The surface that the binder covered on its target, an IrrE N-terminal-like domain-containing protein, was largely helical, with leucines and aromatic side chains set among charged ones. Every structure and binding outcome described here was computed, and none was measured.

Target sequence: MTTPVDRLLLDFADTIGVTIEYTRMPSEHDGIYDHDARRIRLRRGMSARHHRSVLAHELGHAAFGDEPTRFGPVRAKQERRAEEWAALRLIDLDDYRHLESVHSGHPGAIAVDLDVMRSTVIAFQGLLERLGDAVYVRPRMGAGMWDRREGVA

Starting minibinder: MPTISERLGLDYPKVFAFLKALQQAVWNVDFEKIRATLRKFFEENGLDLSEVDRVMRDVLGFD

The two are predicted to dock like this:
Amino acid sequence: MTTPVDRLLLDFADTIGVTIEYTRMPSEHDGIYDHDARRIRLRRGMSARHHRSVLAHELGHAAFGDEPTRFGPVRAKQERRAEEWAALRLIDLDDYRHLESVHSGHPGAIAVDLDVMRSTVIAFQGLLERLGDAVYVRPRMGAGMWDRREGVA
Amino acid sequence: MPTISERLGLDYPKVFAFLKALQQAVWNVDFEKIRATLRKFFEENGLDLSEVDRVMRDVLGFD
């Protein structure tokens, strides 16, 4: 059965004119986005959570119009951006807040409950930390600025 | 070790609303809405508005 998130991913693909093809993939790839063809190719036989996470990642490349590059820093930026976009699409902020509390931040346990891959949760956590570091003035021992602003000096 | 939620202050309604709006704007790759969302949050919290484009570029990866 297709979840509501899965339908939203497929609807997004249609909206941006991207086709999805299931085919044999090299052993090192679960999915690939071909910008010239506006086509995502996915490995057959992935579990629902694996498929959801890979599809969202490839749609991230499509959303940003990523093209192949041999320049390492640009390629690394493309991969991180795609994975973080996928994490933002797949992970509801209310659910994350609750599950982080229940599982003490452990990404594997959170990923099981969110029905996504562990790497998707790790990307979500990393983005939130970087956003917090950039937005907050002076985190107290890693705390956000809200802790600092409410603390008694 | 405080959780990411505690460090970001997700229990404060203004912080939560900001992150939800940012999440939706990033999902749609809506640069103007992302910038507006960041700008509003920075204004409301007395943060340096000149840093908005830097956060977009360096944290979110949007050129």
């Amino acid at each position: 059965m297709t979840t509501p998130v899965d339908r939203l991913l497929l609807d997004f693909a249609d909206t941006i004119g991207v086709t999805i093809e299931y085919t044999r993939m090299p052993s090192e790839h679960d999915g690939i986005y071909d910008h010239d063809a506006r086509r995502i190719r996915l490995r057959r036989g992935m579990s629902a959570r694996h498929h959801r996470s890979v599809l969202a990642h490839e749609l991230g490349h499509a959303a940003f119009g990523d093209e192949p590059t041999r320049f390492g820093p640009v390629r690394a930026k493309q991969e991180r951006r795609a994975e973080e976009w996928a994490a933002l699409r797949l992970i509801d902020l209310d659910d994350y807040r609750h599950l982080e509390s229940v599982h003490s931040g452990h990404p594997g346990a959170i990923a099981v409950d969110l029905d996504v891959m562990r790497s998707t949760v790790i990307a979500f956590q990393g983005l939130l930390e970087r956003l917090g570091d950039a937005v907050y003035v002076r985190p107290r021992m890693g705390a956000g600025m809200w802790d600092r602003r409410e603390g008694v000096a | 070790m405080p959780t990411i939620s505690e460090r970001l202050g997700l229990d404060y309604p203004k912080v939560f609303a900001f992150l939800k709006a940012l999440q939706q704007a990033v999902w749609n790759v809506d640069f103007e809405k992302i910038r507006a969302t960041l700008r509003k949050f920075f204004e409301e919290n007395g943060l340096d508005l000149s840093e908005v484009d830097r956060v977009m570029r360096d944290v979110l990866g949007f050129d």

The binder's first helix lay against target Glu100, Leu128 and Glu129, while its second ran past target Arg97 and Leu93 toward Trp85 and Leu88. Each step made one or more substitutions in the working design, meaning the best design found up to that point.

Applied to the starting design, Phe16→Met + Leu19→Glu + Val55→Met was predicted to disfavor binding strongly. Met16 kept the contact with target Arg97 but lost Leu93 and Asp94. Glu19 also left target Leu93, forming a salt bridge with Arg97 while approaching the like-charged Asp133, and Met55 made no lasting contact. Lost nonpolar packing may have contributed, but the binder also shifted, and no single substitution could be blamed.

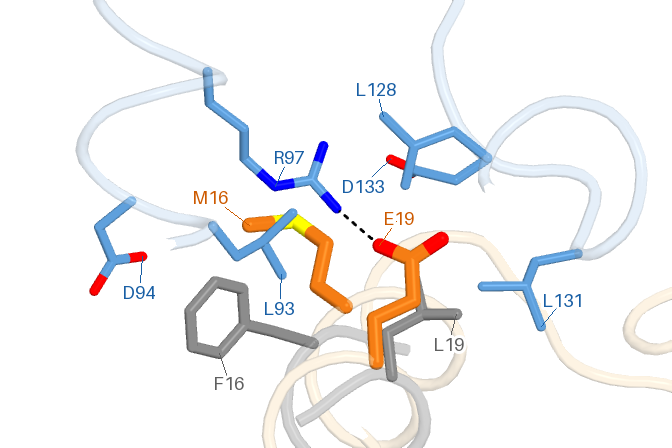
Leu19→Glu and Phe16→Met are shown with old side chains in gray, new ones in orange, and target residues, including Leu93, Arg97 and Asp133, in blue. Only one of the repeated predictions is pictured each time, with dashes for its possible hydrogen bonds; the description keeps to bonds found in a majority of the models.

The modelled complex with the Lys20→Phe variant was less tight than that with the working design. Lys20, in the second helix, had paired with target Asp92 and rested against Leu93. Phenylalanine could form no salt bridge and only grazed Leu93, which suggested that lysine's flexible chain and charged tip suited this mixed patch better.

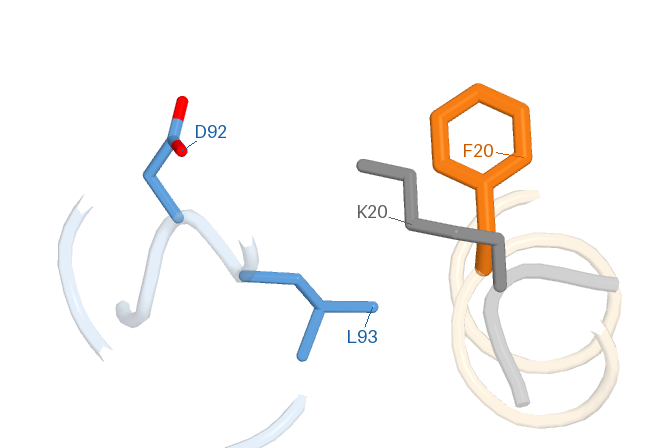
Lys20→Phe is shown beside target Asp92 and Leu93.

The Val26→Phe variant was predicted to bind the target more strongly and became the working design. Near the end of the second helix, valine had touched target Trp85 and Leu88. Phenylalanine retained Leu88 and made a backbone hydrogen bond to Trp85, while binder Trp27 gained one to target Arg89. The larger residue may have seated this end of the helix better.

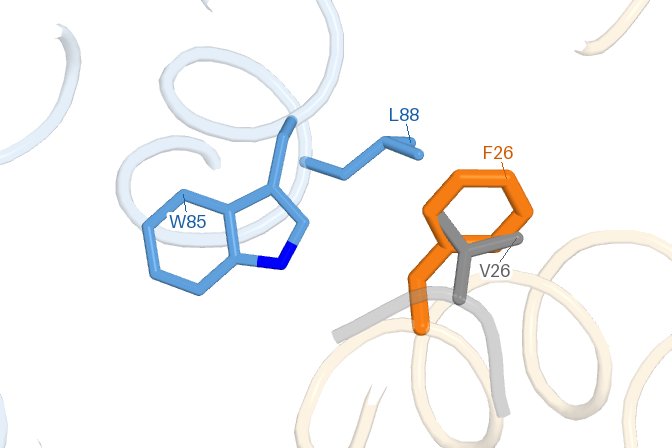
Val26→Phe is shown with target Trp85 and Leu88.

Introducing Tyr12→Ile + Phe26→Tyr + Asp63→Tyr greatly disfavored computed binding. Ile12 lost the loop's contacts with target Arg148 and Arg149, and Tyr63 gave up the terminal salt bridge to target Lys77. Tyr26 still engaged target Trp85 and Leu88, although the binder moved. The effect of its added hydroxyl could not be separated from the losses in the loops.

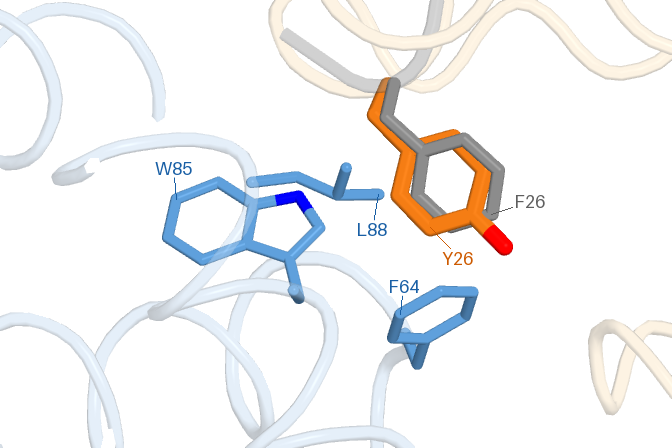
Phe26→Tyr appears among target Phe64, Trp85 and Leu88.

The Phe26→Leu variant was expected to form a looser complex than the working design. Leucine lay against target Trp85 and Leu88 but lacked the backbone hydrogen bond, and the binder shifted, breaking the salt bridge from its Lys20 to target Asp92. Hydrophobic character alone was apparently not enough to reproduce the fit, and Phe26 stayed.

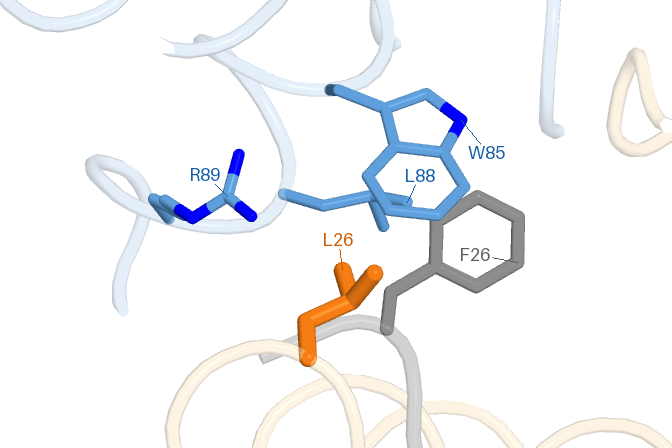
Phe26→Leu is drawn with target Trp85, Leu88 and Arg89.

Predicted binding was stronger for the Trp27→Leu variant, which was carried forward. Tryptophan had engaged only target Arg89, whereas leucine nestled among Trp85, Leu88 and Arg89, its backbone hydrogen bonded to Trp85. Binder Phe26 lost its own bond to that residue but now leaned on both target Trp85 and Phe64. The smaller side chain probably let the two neighbors share this patch more effectively.

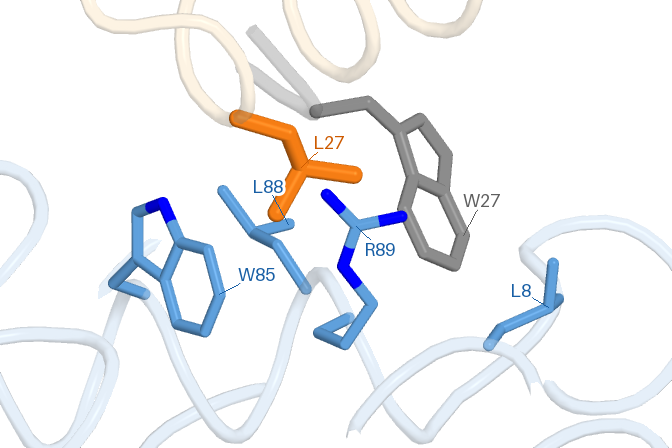
Trp27→Leu is shown with target Leu8, Trp85, Leu88 and Arg89.

Applied to the new working design, Ile4→Phe disfavored modelled binding. This first-helix position kept its backbone hydrogen bond to target Glu100 and its contact with Gln125, but the ring lay against Glu100 instead of Leu128 and Glu129. Binder Asp11 also lost its salt bridge to target Arg97. The compact, branched isoleucine seemed the better shape here.

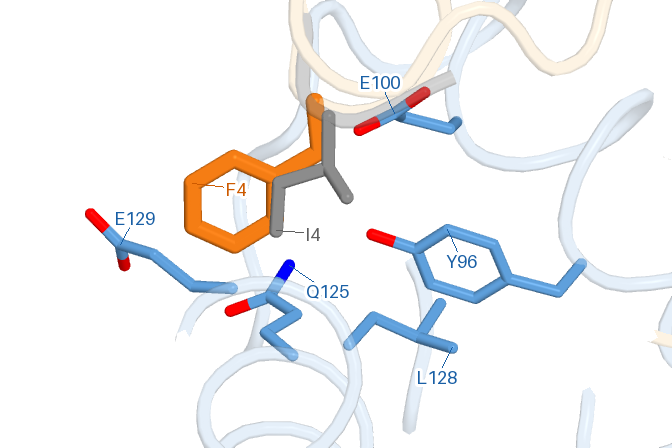
Ile4→Phe appears with target Glu100, Gln125, Leu128 and Glu129.

The complex with the Phe26→Val variant was predicted to be about as tight as that with the working design. Valine kept target Leu88 but no longer reached Phe64 or Trp85, so the contacts alone did not explain the tie. Phenylalanine had outperformed valine beside Trp27, and its advantage apparently faded beside Leu27, an illustration of how a residue's value can depend on its neighbor. Phe26 was retained.

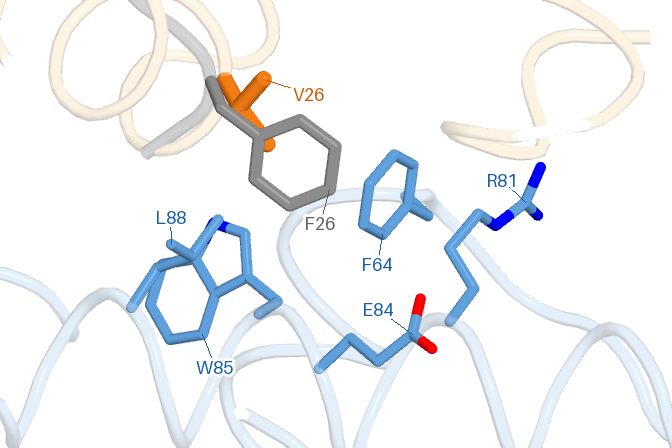
Phe26→Val is drawn near target Phe64, Trp85 and Leu88.

The Leu8→Ile + Val15→Asp + Val29→Thr variant was computed to bind about as strongly as the working design and was not adopted. Ile8 added target Tyr136 and Val137 to its contacts, Asp15 exchanged target Trp146 for a hydrogen bond to Tyr136, and Thr29 stayed against target Ala63 and Phe64. These gains may have been offset as the binder shifted and its Leu10, Asp11 and Phe16 lost interactions with target Arg97.

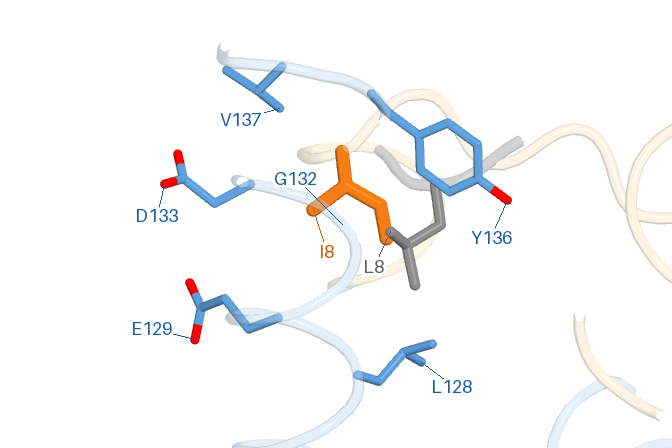
Leu8→Ile is shown near target Leu128, Gly132, Tyr136 and Val137, with the old binder overlaid on the new pose.

Tyr12→Asp was predicted to be neutral for binding and was left out. Tyrosine had rested against target Arg149, while aspartate found no steady partner despite carrying the opposite charge to that arginine. This loop contact appeared to contribute little in the working design.

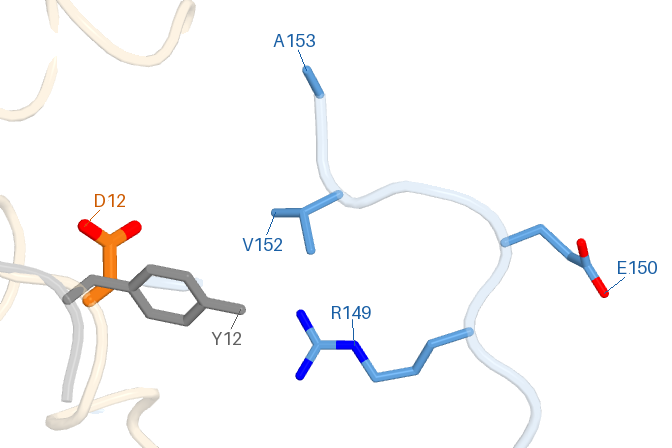
Tyr12→Asp appears beside target Arg149 and Glu150.

With Asp58→Glu, the modelled complex was about as tight as before, so the working design stood. Either acid, projecting from the fourth helix, only brushed target Arg80. Lengthening the side chain by a methylene group preserved the charge and created no new interaction.

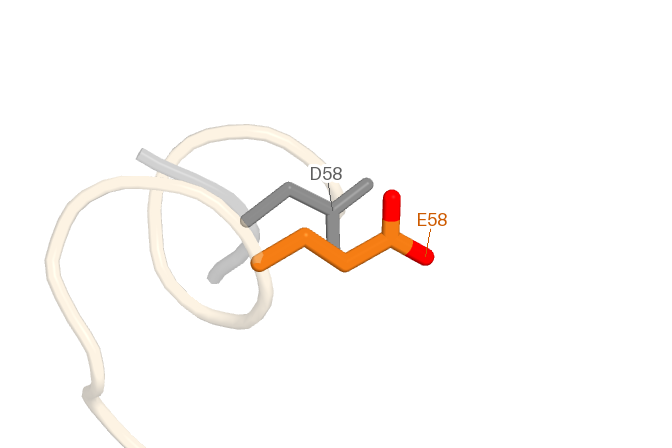
Asp58→Glu is shown with no target residue close enough to be drawn.

The Arg7→Ile + Leu8→Gly + Phe16→Ala variant was expected to bind less strongly than the working design. Ile7 traded a salt bridge with target Glu129 for contact with Leu128. Gly8 lost target Leu128 and Gly132 but made a main-chain hydrogen bond with Val137, and Ala16 scarcely reached target Leu93. The binder shifted, and the removal of so much side-chain surface plausibly outweighed the new contacts.

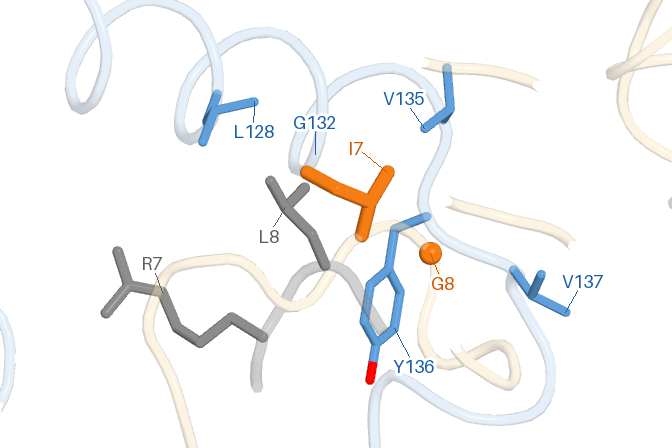
Leu8→Gly and Arg7→Ile are shown near target Leu128, Gly132 and Val137, with the old binder overlaid on the new pose.

Applied to the working design, Leu10→Asn left predicted binding essentially unchanged and was not kept. The loop lost its backbone hydrogen bond to target Arg97, and the repositioned binder gave up backbone bonds to target Glu100. New interactions may have compensated, including a salt bridge from binder Arg7 to target Asp133.

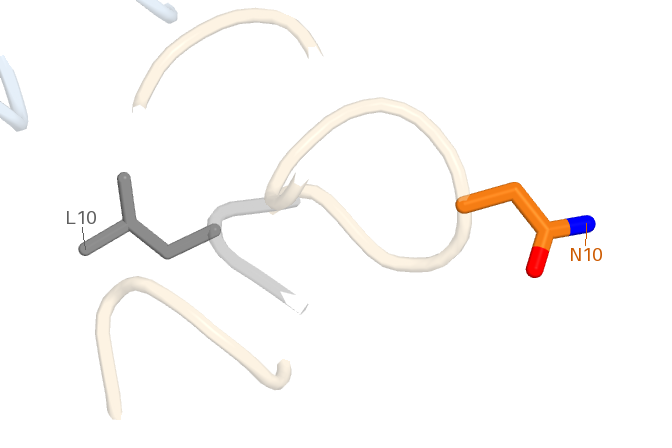
Leu10→Asn is shown with the old binder overlaid on the new pose and no target residue near enough to draw.

The Arg7→Ser variant formed a complex of about the same computed tightness and was also set aside. Serine forfeited the salt bridge to target Glu129, but hydrogen bonds appeared from the backbone of binder Leu8 to target Tyr136 and from binder Tyr12 to target Asp147. That ion pair therefore seemed replaceable, as exposed ones often are.

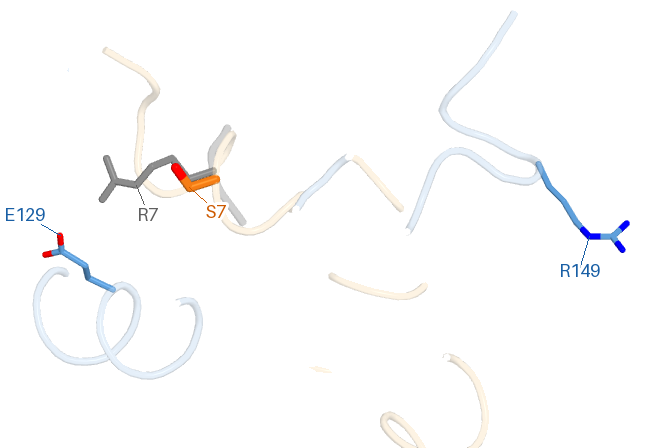
Arg7→Ser is drawn with target Glu129 and Arg149.

The Leu8→Tyr + Phe16→Arg + Gln23→Glu variant was predicted to bind more strongly and became the working design. Tyr8 lay along target Glu129, Gly132 and Asp133, hydrogen bonding to the aspartate, and a shift brought binder Leu19 against target Leu93 and Leu128. Arg16 kept contact with target Leu93 and Arg97 despite the latter's like charge, while Glu23 still touched target Leu88 but lost glutamine's hydrogen bonds to the target backbone. The new packing may have outweighed these costs, but credit belonged to the three substitutions together.

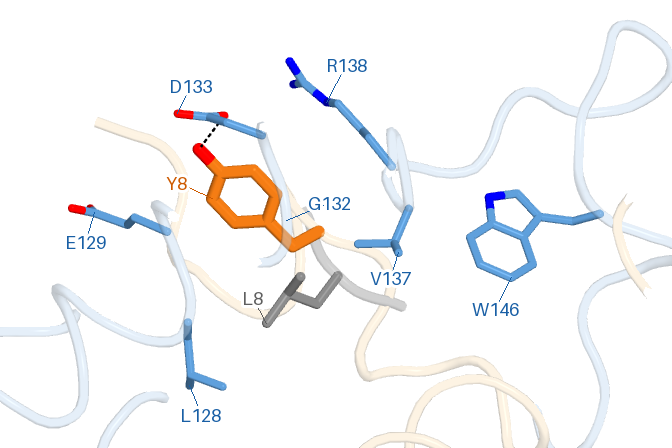
Leu8→Tyr appears with target Leu128, Glu129, Gly132 and Asp133.

Introducing Val15→His + Leu27→Ala + Leu47→Tyr strongly disfavored modelled binding. His15 met target Tyr136, and Tyr47, like the leucine before it, only skimmed the target. Ala27 kept its backbone hydrogen bond but no longer packed against target Trp85 and Leu88. Vacating that patch was a likely cause, although the other substitutions and a shift of the binder prevented a firm assignment.

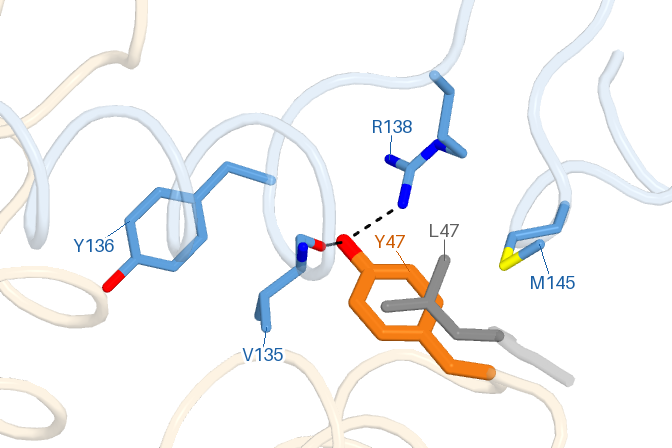
Leu47→Tyr is shown near target Val135, Tyr136 and Met145.

The complex with the Arg7→Lys + Asp11→Glu + Leu27→Phe variant was predicted to be far looser than that with the working design. Although both charges were conserved, Lys7 and Glu11 lost the salt bridges to target Glu129 and Arg97, respectively, and the binder moved. Phe27 lost target Leu88 and the backbone bond to Trp85. Preserving chemical class evidently did not preserve geometry.

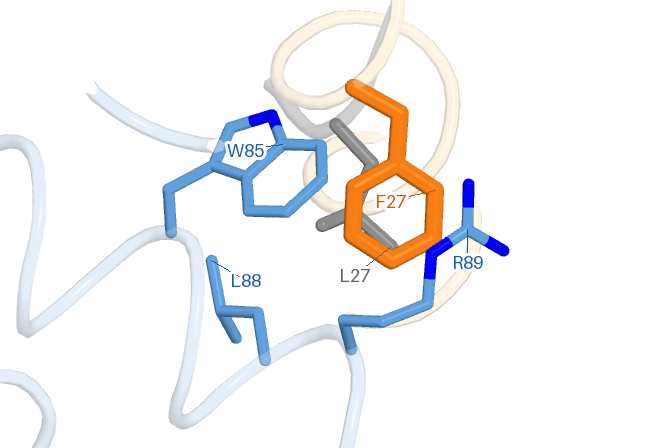
Leu27→Phe is drawn with target Trp85, Leu88 and Arg89.

The Arg16→Glu variant was computed to bind far less strongly than the working design. Charge alone would have suggested the opposite, since target Arg97 lay nearby. Yet glutamate formed no salt bridge and retained only target Leu93, while the binder shifted and its Leu19, Leu22 and Glu23 parted from target Leu128, Leu131 and Leu88, respectively. The reach of arginine, and the arrangement it supported, probably mattered more than local repulsion.

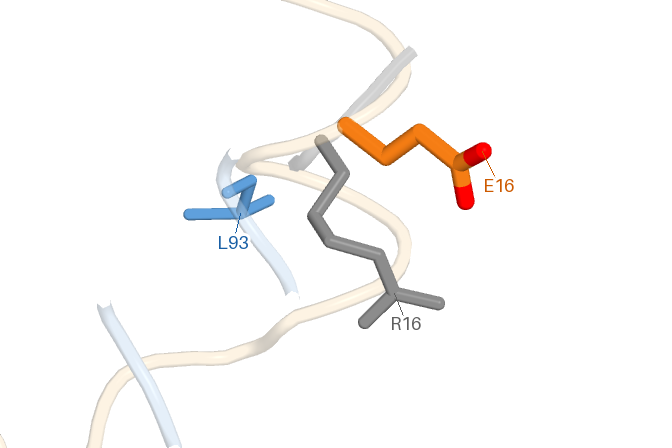
Arg16→Glu is shown beside target Leu93, with the old binder overlaid on the new pose.

The best design overall carried Leu8→Tyr + Phe16→Arg + Gln23→Glu + Val26→Phe + Trp27→Leu. It was predicted to bind far better than the starting design, and its interface was modelled with confidence.

Final sequence: MPTISERYGLDYPKVRAFLKALEQAFLNVDFEKIRATLRKFFEENGLDLSEVDRVMRDVLGFD

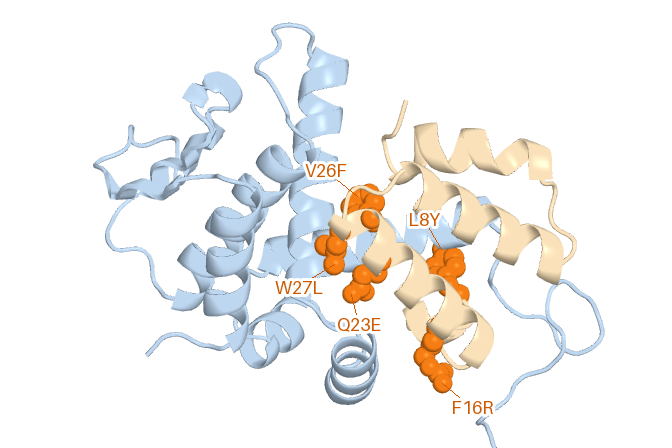
The whole final complex is shown with the target in pale blue, the binder in pale orange, and the side chains that differ from the start as orange spheres.

Taken together, the predictions favored a binder whose second helix covered target Trp85 and Leu88 with well-fitted hydrophobic side chains. At binder position 27, leucine surpassed tryptophan, while alanine and phenylalanine appeared only in much poorer combinations. Phenylalanine suited position 26, although valine did about as well once Leu27 was present. Around target Leu93 and Arg97, the favored design placed a long arginine at binder position 16, leucine at 19 and a lysine able to reach a target aspartate at 20. In the first helix it used isoleucine at 4, against target Leu128, and a hydrogen-bonding tyrosine at 8, although that tyrosine was never tested alone.

Binder positions 7, 10, 12 and 58 each tolerated the single substitution tried there. The predictions argued against phenylalanine at 4 or 20, leucine at 26 beside Trp27, and especially glutamate at 16, where a charge that looked complementary came with a loss of packing along the second helix.